Mutating a nanobody against the phosphodiesterase CpdA

The target is 3',5'-cyclic AMP phosphodiesterase CpdA from Hyphomicrobiales: MLIAQLTDLHLRPRGMPAIRVVETNMFAVRAVAAVLALDPRPDVVLVTGDVVNNGTPDEYETAHQILQRLPMPVYVVPGNHDHRENFREGLKRFPGVNSHPRFVQYAIEDYPVRLIGLDTHIPKSSAGELCEERLAWLDKTLAAERGKPTLIFAHHPPFICGIGHMDKIRLLDGAERLEAIVRSNPQVKALTFGHHHRPIETLFGGALASIAPGVAHQVELDLRAGETEGQIAMEPPALRVWRWDGERLVSHMAYVERFPGPFPFIED

The starting binder is a nanobody (VHH) of 116 residues: QLQLVESGGGLVQAGGSLRLSCTASGSTGDMGWFRQGPGKEREFVAYIDRDGIMRYYADSVKGRFTISRDNAKNTLYLQMNSLKSEDTAVYYCAAEQIGESSDAVWGKGTRVTVSS

Predicted starting complex, target first:
Amino acid sequence: MLIAQLTDLHLRPRGMPAIRVVETNMFAVRAVAAVLALDPRPDVVLVTGDVVNNGTPDEYETAHQILQRLPMPVYVVPGNHDHRENFREGLKRFPGVNSHPRFVQYAIEDYPVRLIGLDTHIPKSSAGELCEERLAWLDKTLAAERGKPTLIFAHHPPFICGIGHMDKIRLLDGAERLEAIVRSNPQVKALTFGHHHRPIETLFGGALASIAPGVAHQVELDLRAGETEGQIAMEPPALRVWRWDGERLVSHMAYVERFPGPFPFIED
Amino acid sequence: QLQLVESGGGLVQAGGSLRLSCTASGSTGDMGWFRQGPGKEREFVAYIDRDGIMRYYADSVKGRFTISRDNAKNTLYLQMNSLKSEDTAVYYCAAEQIGESSDAVWGKGTRVTVSS
């Protein structure tokens, strides 16, 4: 099974964005092209939040137009830049978006790896949460299928990474309980996130916790102690590819933009 | 409808400092400062995201200007240091709206004049 992960698209309305610093729509189109150029093609695509920049209906129209070019199933969850109600309406054609009555969270059972999307959104806040209702749902959902390897995907990472300005807006409320749930459910092989716009990995409840890089812009690697100001860096736009071979869930980096190659290893 | 009001402009000697403010009537998305000099097109000055974390500056002002925001007061700031005559312009505040409309909202501007 092959899973592509795109994250932090930050899509804007078609035409004239108010502040033109990064051409996020162009990078999202290139990311879709990069997914379609993979051989073999992924069985599914995950989009781990911040699908749009300001959560407006016409931004979700852009998101629908770009993401519908993917012929395989696409699974989306909201980030802090998304607007939950507009997300649910604008992306209602994607599977699972309206499965839960209040939150964009759902489980996909159709694959060798079970996929569980979590809604970490707090309206009008940059930080994330998993309230009691969301955590109770997750605990029950994991208990219903303990034998199947599981990948959890969400927007906000639950751990401190050492980038002070991002650490303050991580998954705050619910992070310790999420770790306890993961520790009690060893079928959870990995959790994967966006939000920090950097490739970052650690262990969390005995599982791999991975943050994917953004498809457009990245956060500058700033590990100085104390409170830091955030800055954007144009380190290579990227995406994550997850591969299940029946035994291991393996993570690869792929890049959004074209580069020279491939070239054969065979020389003279 | 979201409204933006700039203040803090004025006359200053070259090498001096000014602090511009922009007060919004409600919560905003990403915000920025733009300026328009006499007979020139409006140009980008500085950007800050809704959370006050991601910041960008035009090359002409980098190291001299600092953008910040106080979301509790719905206020955007531009600290302008080491001012030059080429910084003379009307400075405009702009904001993106959360969840409602993709149209940017603009203030009426505040004039900054830097004398040599």
């Amino acid at each position: 099974m092959l899973i592509a992960q795109l994250t932090d698209l930050h899509l804007r309305p078609r035409g004239m964005p108010a502040i033109r610093v990064v051409e996020t729509n162009m990078f999202a189109v290139r990311a879709v092209a990069a997914v379609l150029a993979l051989d073999p093609r992924p069985d599914v695509v995950l989009v781990t939040g911040d699908v749009v920049n300001n959560g407006t209906p016409d931004e979700y129209e852009t998101a629908h137009q770009i993401l519908q070019r993917l012929p395989m199933p696409v699974y989306v969850v909201p980030g802090n830049h998304d607007h939950r109600e507009n997300f649910r309406e604008g992306l209602k054609r994607f599977p699972g978006v309206n499965s839960h009555p209040r939150f964009v969270q759902y489980a996909i059972e159709d694959y060798p790896v079970r996929l569980i999307g979590l809604d970490t959104h707090i309206p009008k806040s940059s930080a994330g949460e998993l309230c009691e209702e969301r955590l109770a749902w997750l605990d029950k959902t994991l208990a219903a299928e303990r034998g199947k390897p599981t990948l959890i995907f969400a927007h906000h990472p639950p751990f401190i990474c050492g980038i002070g300005h991002m650490d303050k807006i991580r998954l705050l409320d619910g992070a310790e309980r999420l770790e306890a749930i993961v520790r009690s459910n060893p079928q959870v092989k990995a959790l994967t996130f966006g939000h920090h716009h950097r490739p970052i990995e650690t262990l969390f409840g005995g599982a791999l916790a991975s943050i994917a890089p953004g498809v457009a812009h990245q956060v500058e690697l700033d590990l100085r102690a104390g409170e830091t100001e955030g800055q954007i860096a144009m380190e290579p736009p990227a995406l994550r590819v997850w591969r299940w071979d029946g035994e291991r869930l393996v993570s690869h980096m792929a890049y959004v933009e074209r580069f020279p190659g491939p070239f054969p290893f065979i020389e003279d | 409808q979201l409204q933006l009001v700039e203040s803090g402009g004025g006359l200053v000697q070259a090498g001096g400092s000014l602090r511009l403010s922009c007060t919004a009537s409600g919560s905003t998305g990403d915000m920025g400062w733009f300026r328009q000099g006499p007979g020139k097109e409006r140009e980008f000055v500085a950007y800050i995201d809704r959370d006050g974390i991601m910041r960008y500056y035009a090359d002409s002002v980098k190291g001299r200007f600092t953008i910040s925001r106080d979301n509790a007061k719905n206020t955007l700031y531009l600290q302008m240091n080491s001012l030059k005559s080429e910084d003379t312009a009307v400075y405009y505040c702009a904001a993106e709206q959360i969840g409602e409309s993709s149209d940017a909202v603009w203030g009426k501007g505040t004039r900054v004049t830097v004398s040599s």

The site on the target is mostly loops. It mixes charged residues such as Arg12, Asp58 and Glu229, a polar stretch from Asn53 to Thr56, and nonpolar side chains such as Ile19 and Ile232. Residues are numbered sequentially along each chain, without an antibody numbering scheme.

Nothing here is measured in a laboratory: all structures and outcomes are computed predictions. Each mutant is made from, and compared with, the best design so far, called the baseline.

1. Q: Binder Glu96, in the third binding loop (CDR3), forms a salt bridge with target Arg12 and both packs against and hydrogen-bonds to Asn54. Following E96P, how does predicted binding compare with the baseline? A: It is worse. No reliable pose emerges, so the new contacts are unknown. Proline removes the negative charge and restricts the backbone, and either could be responsible.

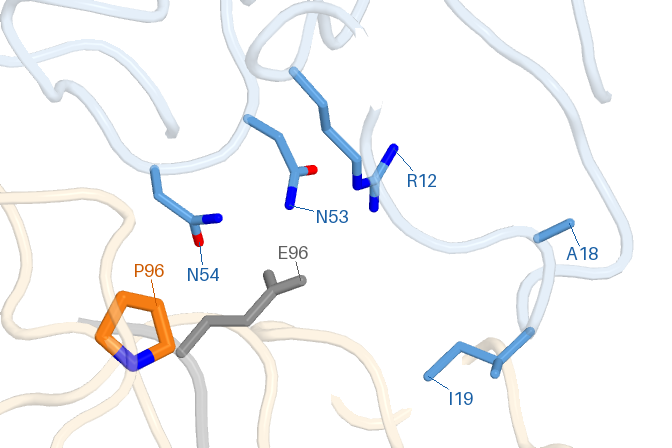
E96P near target Arg12, Asn53 and Asn54, with the old side chain gray, the new one orange and target residues blue. The close-ups each come from a single predicted structure, whose polar contacts are dashed; the text counts only contacts that most of the models share.

2. Q: Binder Asp30, in CDR1, pairs with the charge of target Arg12 and hydrogen-bonds to Asn53. Would D30V be likely to compromise the binder's hold? A: Yes, the predicted hold weakens. The mutant cannot be placed on the target with confidence. Valine's side chain can make neither polar interaction, which suggests that the carboxylate matters here.

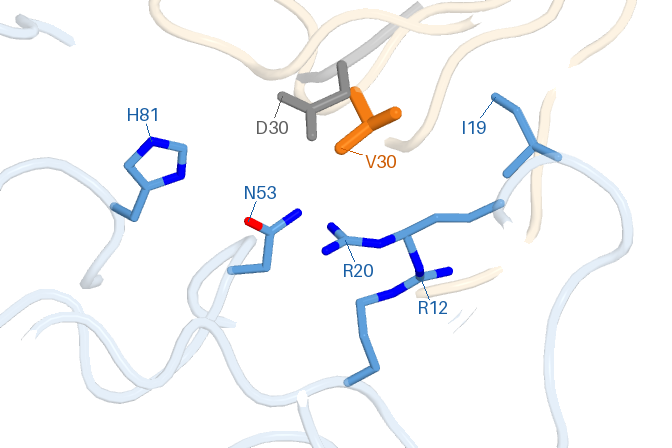
D30V beside target Arg12, Asn53 and His81.

3. Q: Binder Ser102, in CDR3, rests against target Pro13 and hydrogen-bonds to Thr56 and Asp58. What is the verdict on S102T? A: It is predicted to be detrimental. The pose is too uncertain to show contacts. Threonine keeps a hydroxyl, so its extra methyl group may crowd the site or turn that hydroxyl away from its partners.

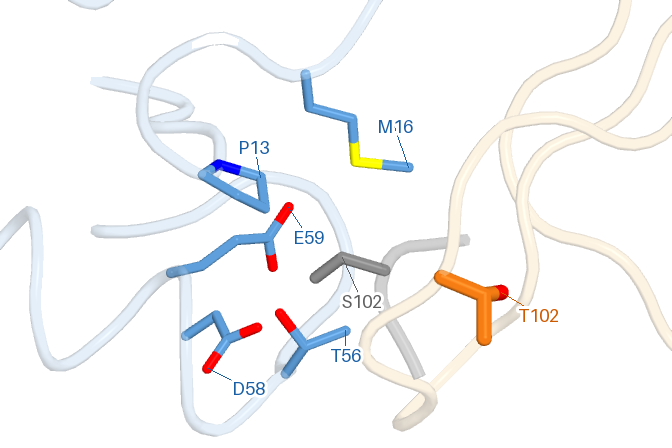
S102T with target Pro13, Thr56 and Asp58.

4. Q: S102M puts a long, flexible, nonpolar side chain in place of the same serine, beside target Pro13, Thr56 and Asp58. Would this mutant bind better or worse than the baseline? A: Worse, according to the prediction, and again without a dependable structure. Methionine lacks the hydroxyl and probably needs more room than this polar spot offers.

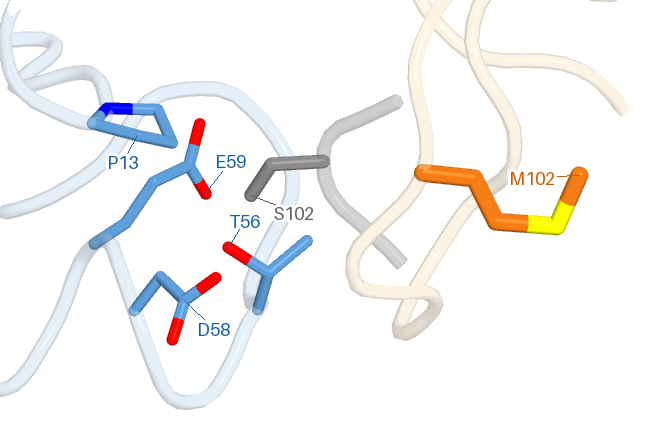
S102M with target Pro13, Thr56, Asp58 and Glu59.

5. Q: Binder Ser102 hydrogen-bonds to the acidic target residue Asp58, and Glu59 lies nearby. Following S102R, which adds a positive charge, how does binding compare with the baseline? A: It is predicted to be worse, and the binder's placement is uncertain. As with threonine and methionine, size is a plausible cause, here outweighing any attraction between charges.

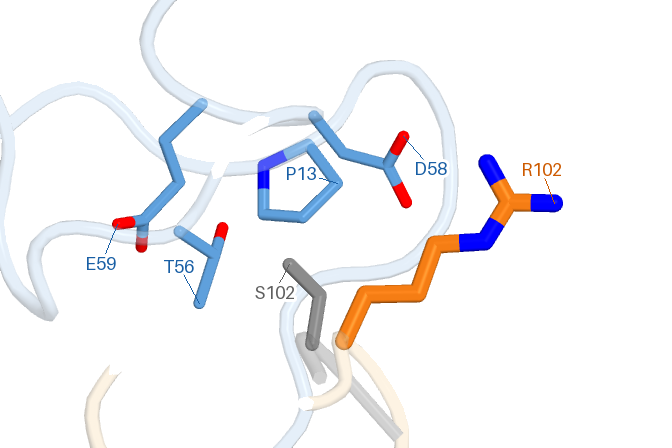
S102R near target Thr56, Asp58 and Glu59.

6. Q: Binder Ile98 only grazes target Asn54. Is I98L likely to loosen the binder's hold? A: Probably not, as the predicted hold stays about the same. Leucine packs against Asn54, but exchanging similar nonpolar side chains beside a polar residue seems to offer little. The baseline keeps Ile98.

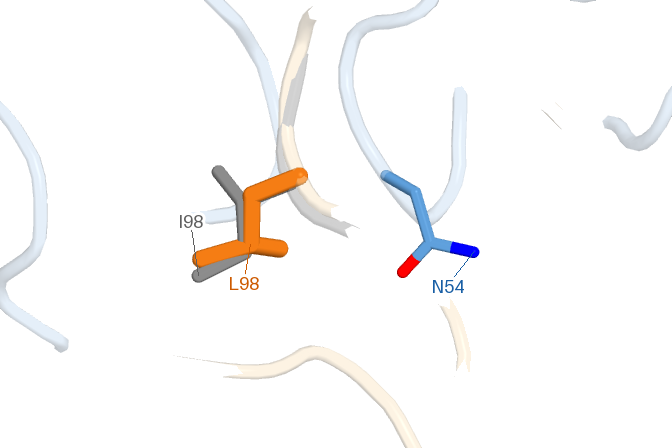
I98L next to target Asn54.

7. Q: Binder Asp103 has no lasting contact with the target. What is the verdict on D103E? A: Neutral, in the prediction. Glutamate finds no regular partner either and carries the same charge, which probably explains the result. The starting design remains the baseline.

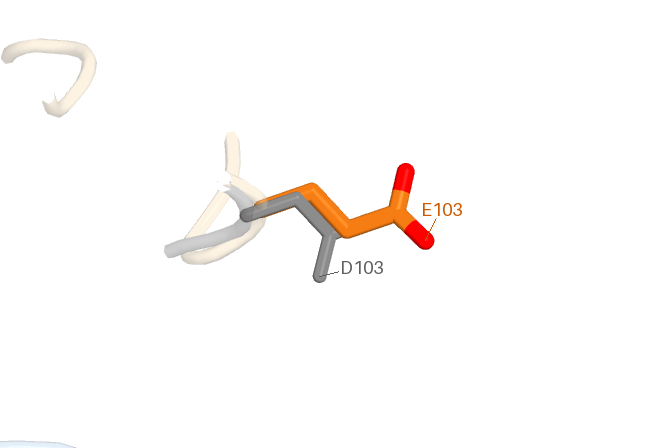
D103E, with no target residue near enough to draw.

8. Q: Binder Ala104, near the end of CDR3, lightly brushes target Ala18. Would the A104Y mutant bind better or worse than the baseline? A: It is predicted to bind better and becomes the baseline. Tyr104 packs against target Ile19, and binder Ile53 gains packing on target Gly230, Gln231 and Ile232. Meanwhile, binder Phe44 and Arg55 stop packing on target Val21 and Glu229, respectively, and binder Asp51 loses its hydrogen bond to target Ser126. The larger side chain probably covers nonpolar surface beyond alanine's reach, though the shifts elsewhere may contribute.

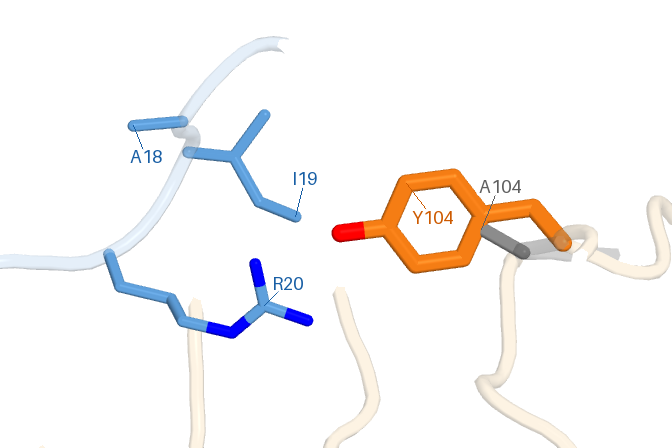
A104Y beside target Ala18, Ile19 and Arg20.

9. Q: Binder Gly99, in CDR3, uses its backbone to hydrogen-bond to target Asn86 and to the backbone of Asn54. Following G99Y, how does binding compare with the baseline? A: It is predicted to be far better, and the baseline becomes G99Y/A104Y. Tyr99 keeps those hydrogen bonds and packs against target His83 and Lys124, while binder Ile98 settles against target Asn54. The likely benefit is that a broad ring can cover a histidine and the hydrocarbon part of a lysine without disturbing the backbone pairing.

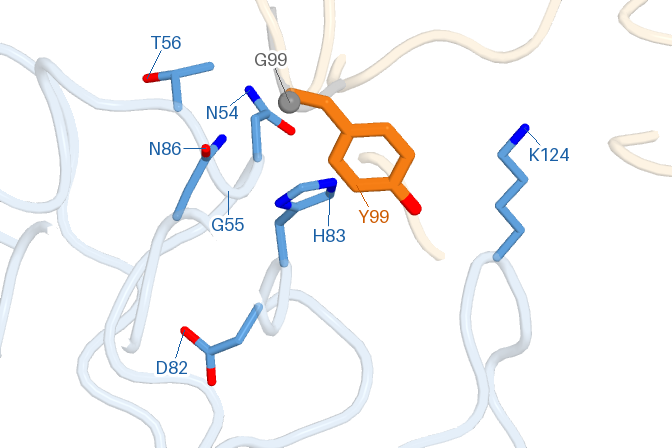
G99Y among target Asn54, His83, Asn86 and Lys124.

10. Q: Binder Tyr99 now lies against target His83 and Lys124, with its backbone bonded to Asn54 and Asn86. Would Y99H be likely to compromise the hold? A: Yes, the predicted hold is weaker. Histidine keeps the same partners, so the contacts do not explain the loss. Its smaller, more polar ring may simply pack less well.

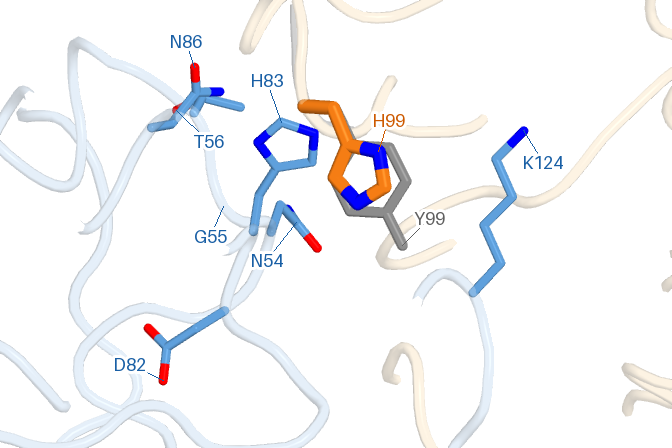
Y99H among target Asn54, His83, Asn86 and Lys124.

11. Q: Binder Gln97 makes only glancing contact with target Asn54 and Thr56. What is the verdict on Q97T? A: It is predicted to be neutral, and Gln97 stays. Threonine skims the same residues, suggesting that neither side chain contributes much to the interface.

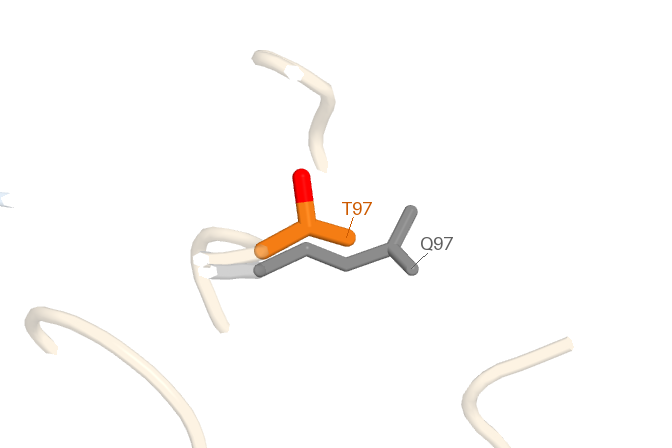
Q97T, with no target residue within drawing range.

12. Q: Y99T puts a small, branched alcohol in place of the binder ring that meets target His83 and Lys124. Would the mutant bind better or worse than the baseline? A: Far worse, by prediction. Thr99 has no persistent target contact, even through its backbone. Binder Arg50 and Asp51 lose interactions with target His81, while new contacts appear, including binder Ile53 on target Ile169 and binder Met54 on target Val219. Losing the ring apparently unsettles the loop and shifts the binder.

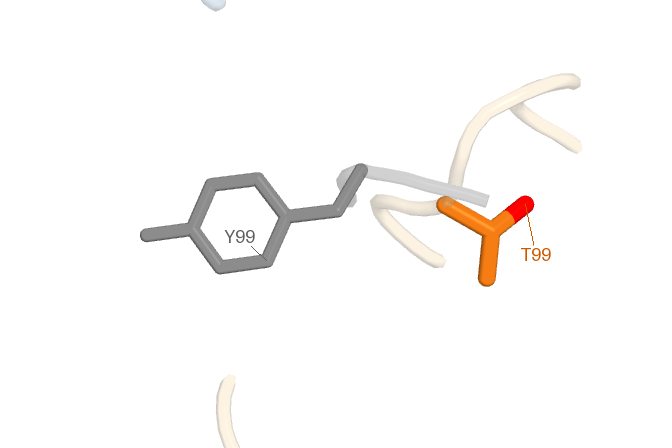
Y99T, with the old binder laid onto the new pose and no target residue close enough to draw.

13. Q: In the current baseline, binder Tyr104 packs against target Pro17. Following Y104I, how does binding compare? A: It is predicted to be better, making G99Y/A104I the baseline. Ile104 packs against target Ala18 and Ile19. A compact, branched hydrocarbon probably fits these nonpolar residues more snugly than the long tyrosine side chain does.

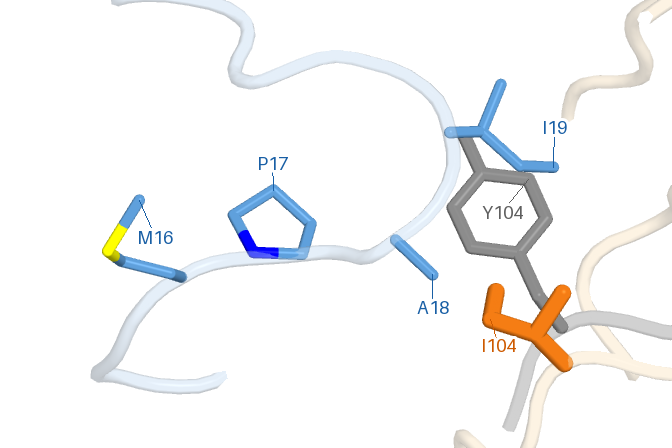
Y104I alongside target Met16, Pro17, Ala18 and Ile19.

14. Q: Binder Ile104 sits against target Ala18 and Ile19. Is I104A, which restores the starting residue, likely to compromise the hold? A: Yes, the predicted hold is far weaker. Alanine still meets Ala18 but no longer packs on Ile19. Among other shifts, binder Tyr47 trades target Arg20 for Val21, and binder Ile53 loses target Gly230. Isoleucine and tyrosine both outperform alanine, so this position appears to need nonpolar bulk.

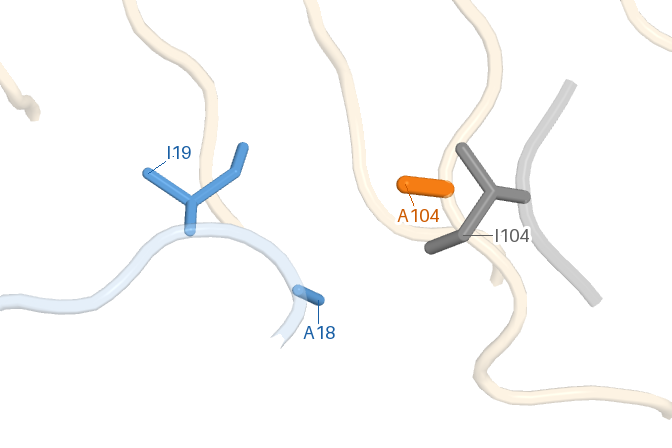
I104A next to target Ala18 and Ile19.

15. Q: Binder Tyr99 still packs against target His83 and Lys124 and makes backbone hydrogen bonds to Asn54 and Asn86. What is the verdict on Y99N? A: Detrimental, in the prediction. Asn99 preserves the hydrogen bonds and the His83 contact but loses Lys124, while binder Tyr47 picks up target Val21. The flat amide may stand in for part of a ring while covering less surface.

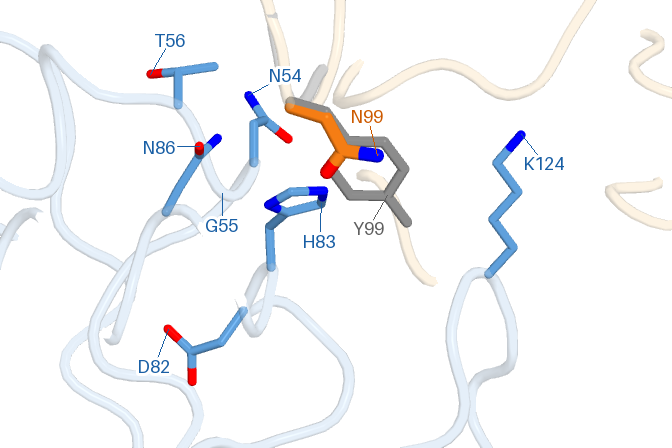
Y99N among target Asn54, His83, Asn86 and Lys124.

16. Q: Y99L exchanges the binder ring on target His83 and Lys124 for a branched hydrocarbon. Would this mutant bind better or worse than the baseline? A: It is predicted to bind far worse. Leu99 only brushes target Thr56, and its backbone hydrogen bonds are gone. Binder Arg50 and Asp51 lose hydrogen bonds to target His81, and binder Tyr47 moves from target Ile19 to Ile232. Hydrophobicity alone seems insufficient here, and a flat shape may matter more.

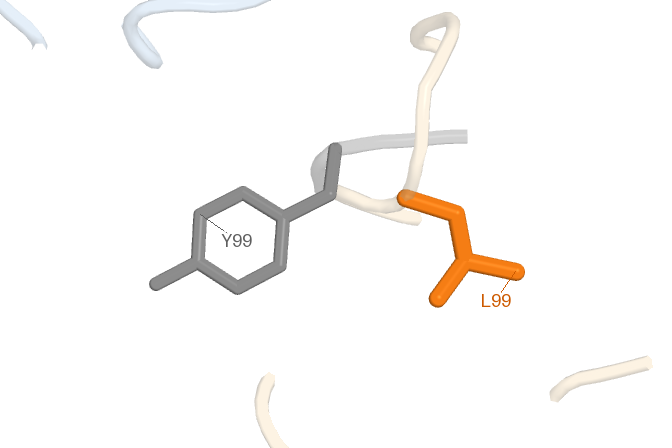
Y99L, with the old binder superposed on the new pose and no target residue near enough to show.

17. Q: Binder Tyr99 carries a hydroxyl on the ring that touches target His83 and Lys124. Following Y99S, which puts a hydroxyl on a short side chain, how does binding compare with the baseline? A: It is predicted to be far worse. Ser99 makes no stable target contact, and binder Arg50 exchanges its hydrogen bonds to the backbone of target Asn53 and His81 for bonding to that of Asn80. As with threonine, a hydroxyl apparently cannot replace the ring. Glycine keeps the backbone bonds with no side chain at all, so backbone preferences may also play a part.

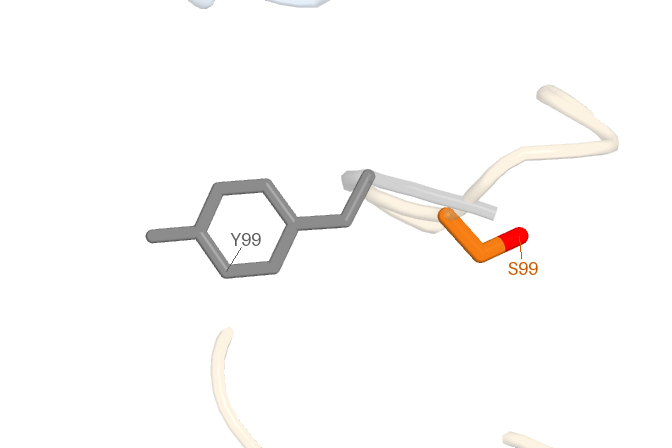
Y99S, with the old binder overlaid on the new pose and no target residue within drawing range.

The best design overall is G99Y/A104I, which has a confidently modelled interface and is predicted to bind far better than the start. Its sequence is: QLQLVESGGGLVQAGGSLRLSCTASGSTGDMGWFRQGPGKEREFVAYIDRDGIMRYYADSVKGRFTISRDNAKNTLYLQMNSLKSEDTAVYYCAAEQIYESSDIVWGKGTRVTVSS

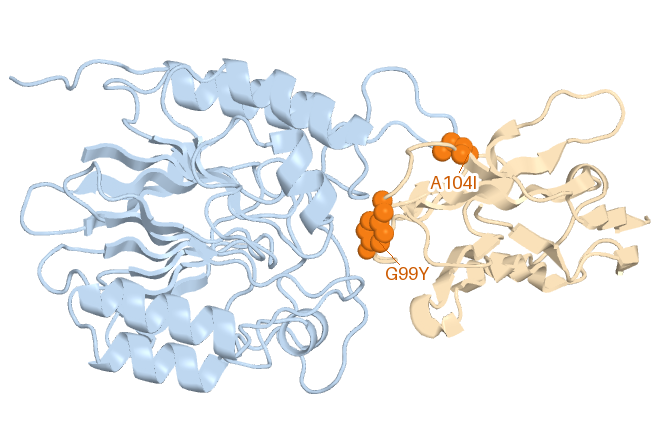
The whole final complex, with the target pale blue, the binder pale orange and the G99Y/A104I side chains as orange spheres.

Against this target, the predictions favor tyrosine at binder position 99, where it packs on target His83 and Lys124 while its backbone bonds to Asn54 and Asn86. At position 104 they favor a substantial nonpolar side chain against target Ala18 and Ile19, with isoleucine the best of those tried. They also favor keeping the acidic Asp30 and Glu96 paired with target Arg12, and the small Ser102 beside target Pro13 and Thr56. Binder Arg50 and Asp51 on target His81, and binder Ile53 and Met54 on target Ile232, extend the modelled interface, although no mutant tests them.

The mutations tried at binder positions 97, 98 and 103 make little predicted difference. The predictions weigh against D30V and E96P, against enlarging Ser102, and against alanine at 104. At position 99, histidine and asparagine fall short of tyrosine, and threonine, leucine and serine fall far short.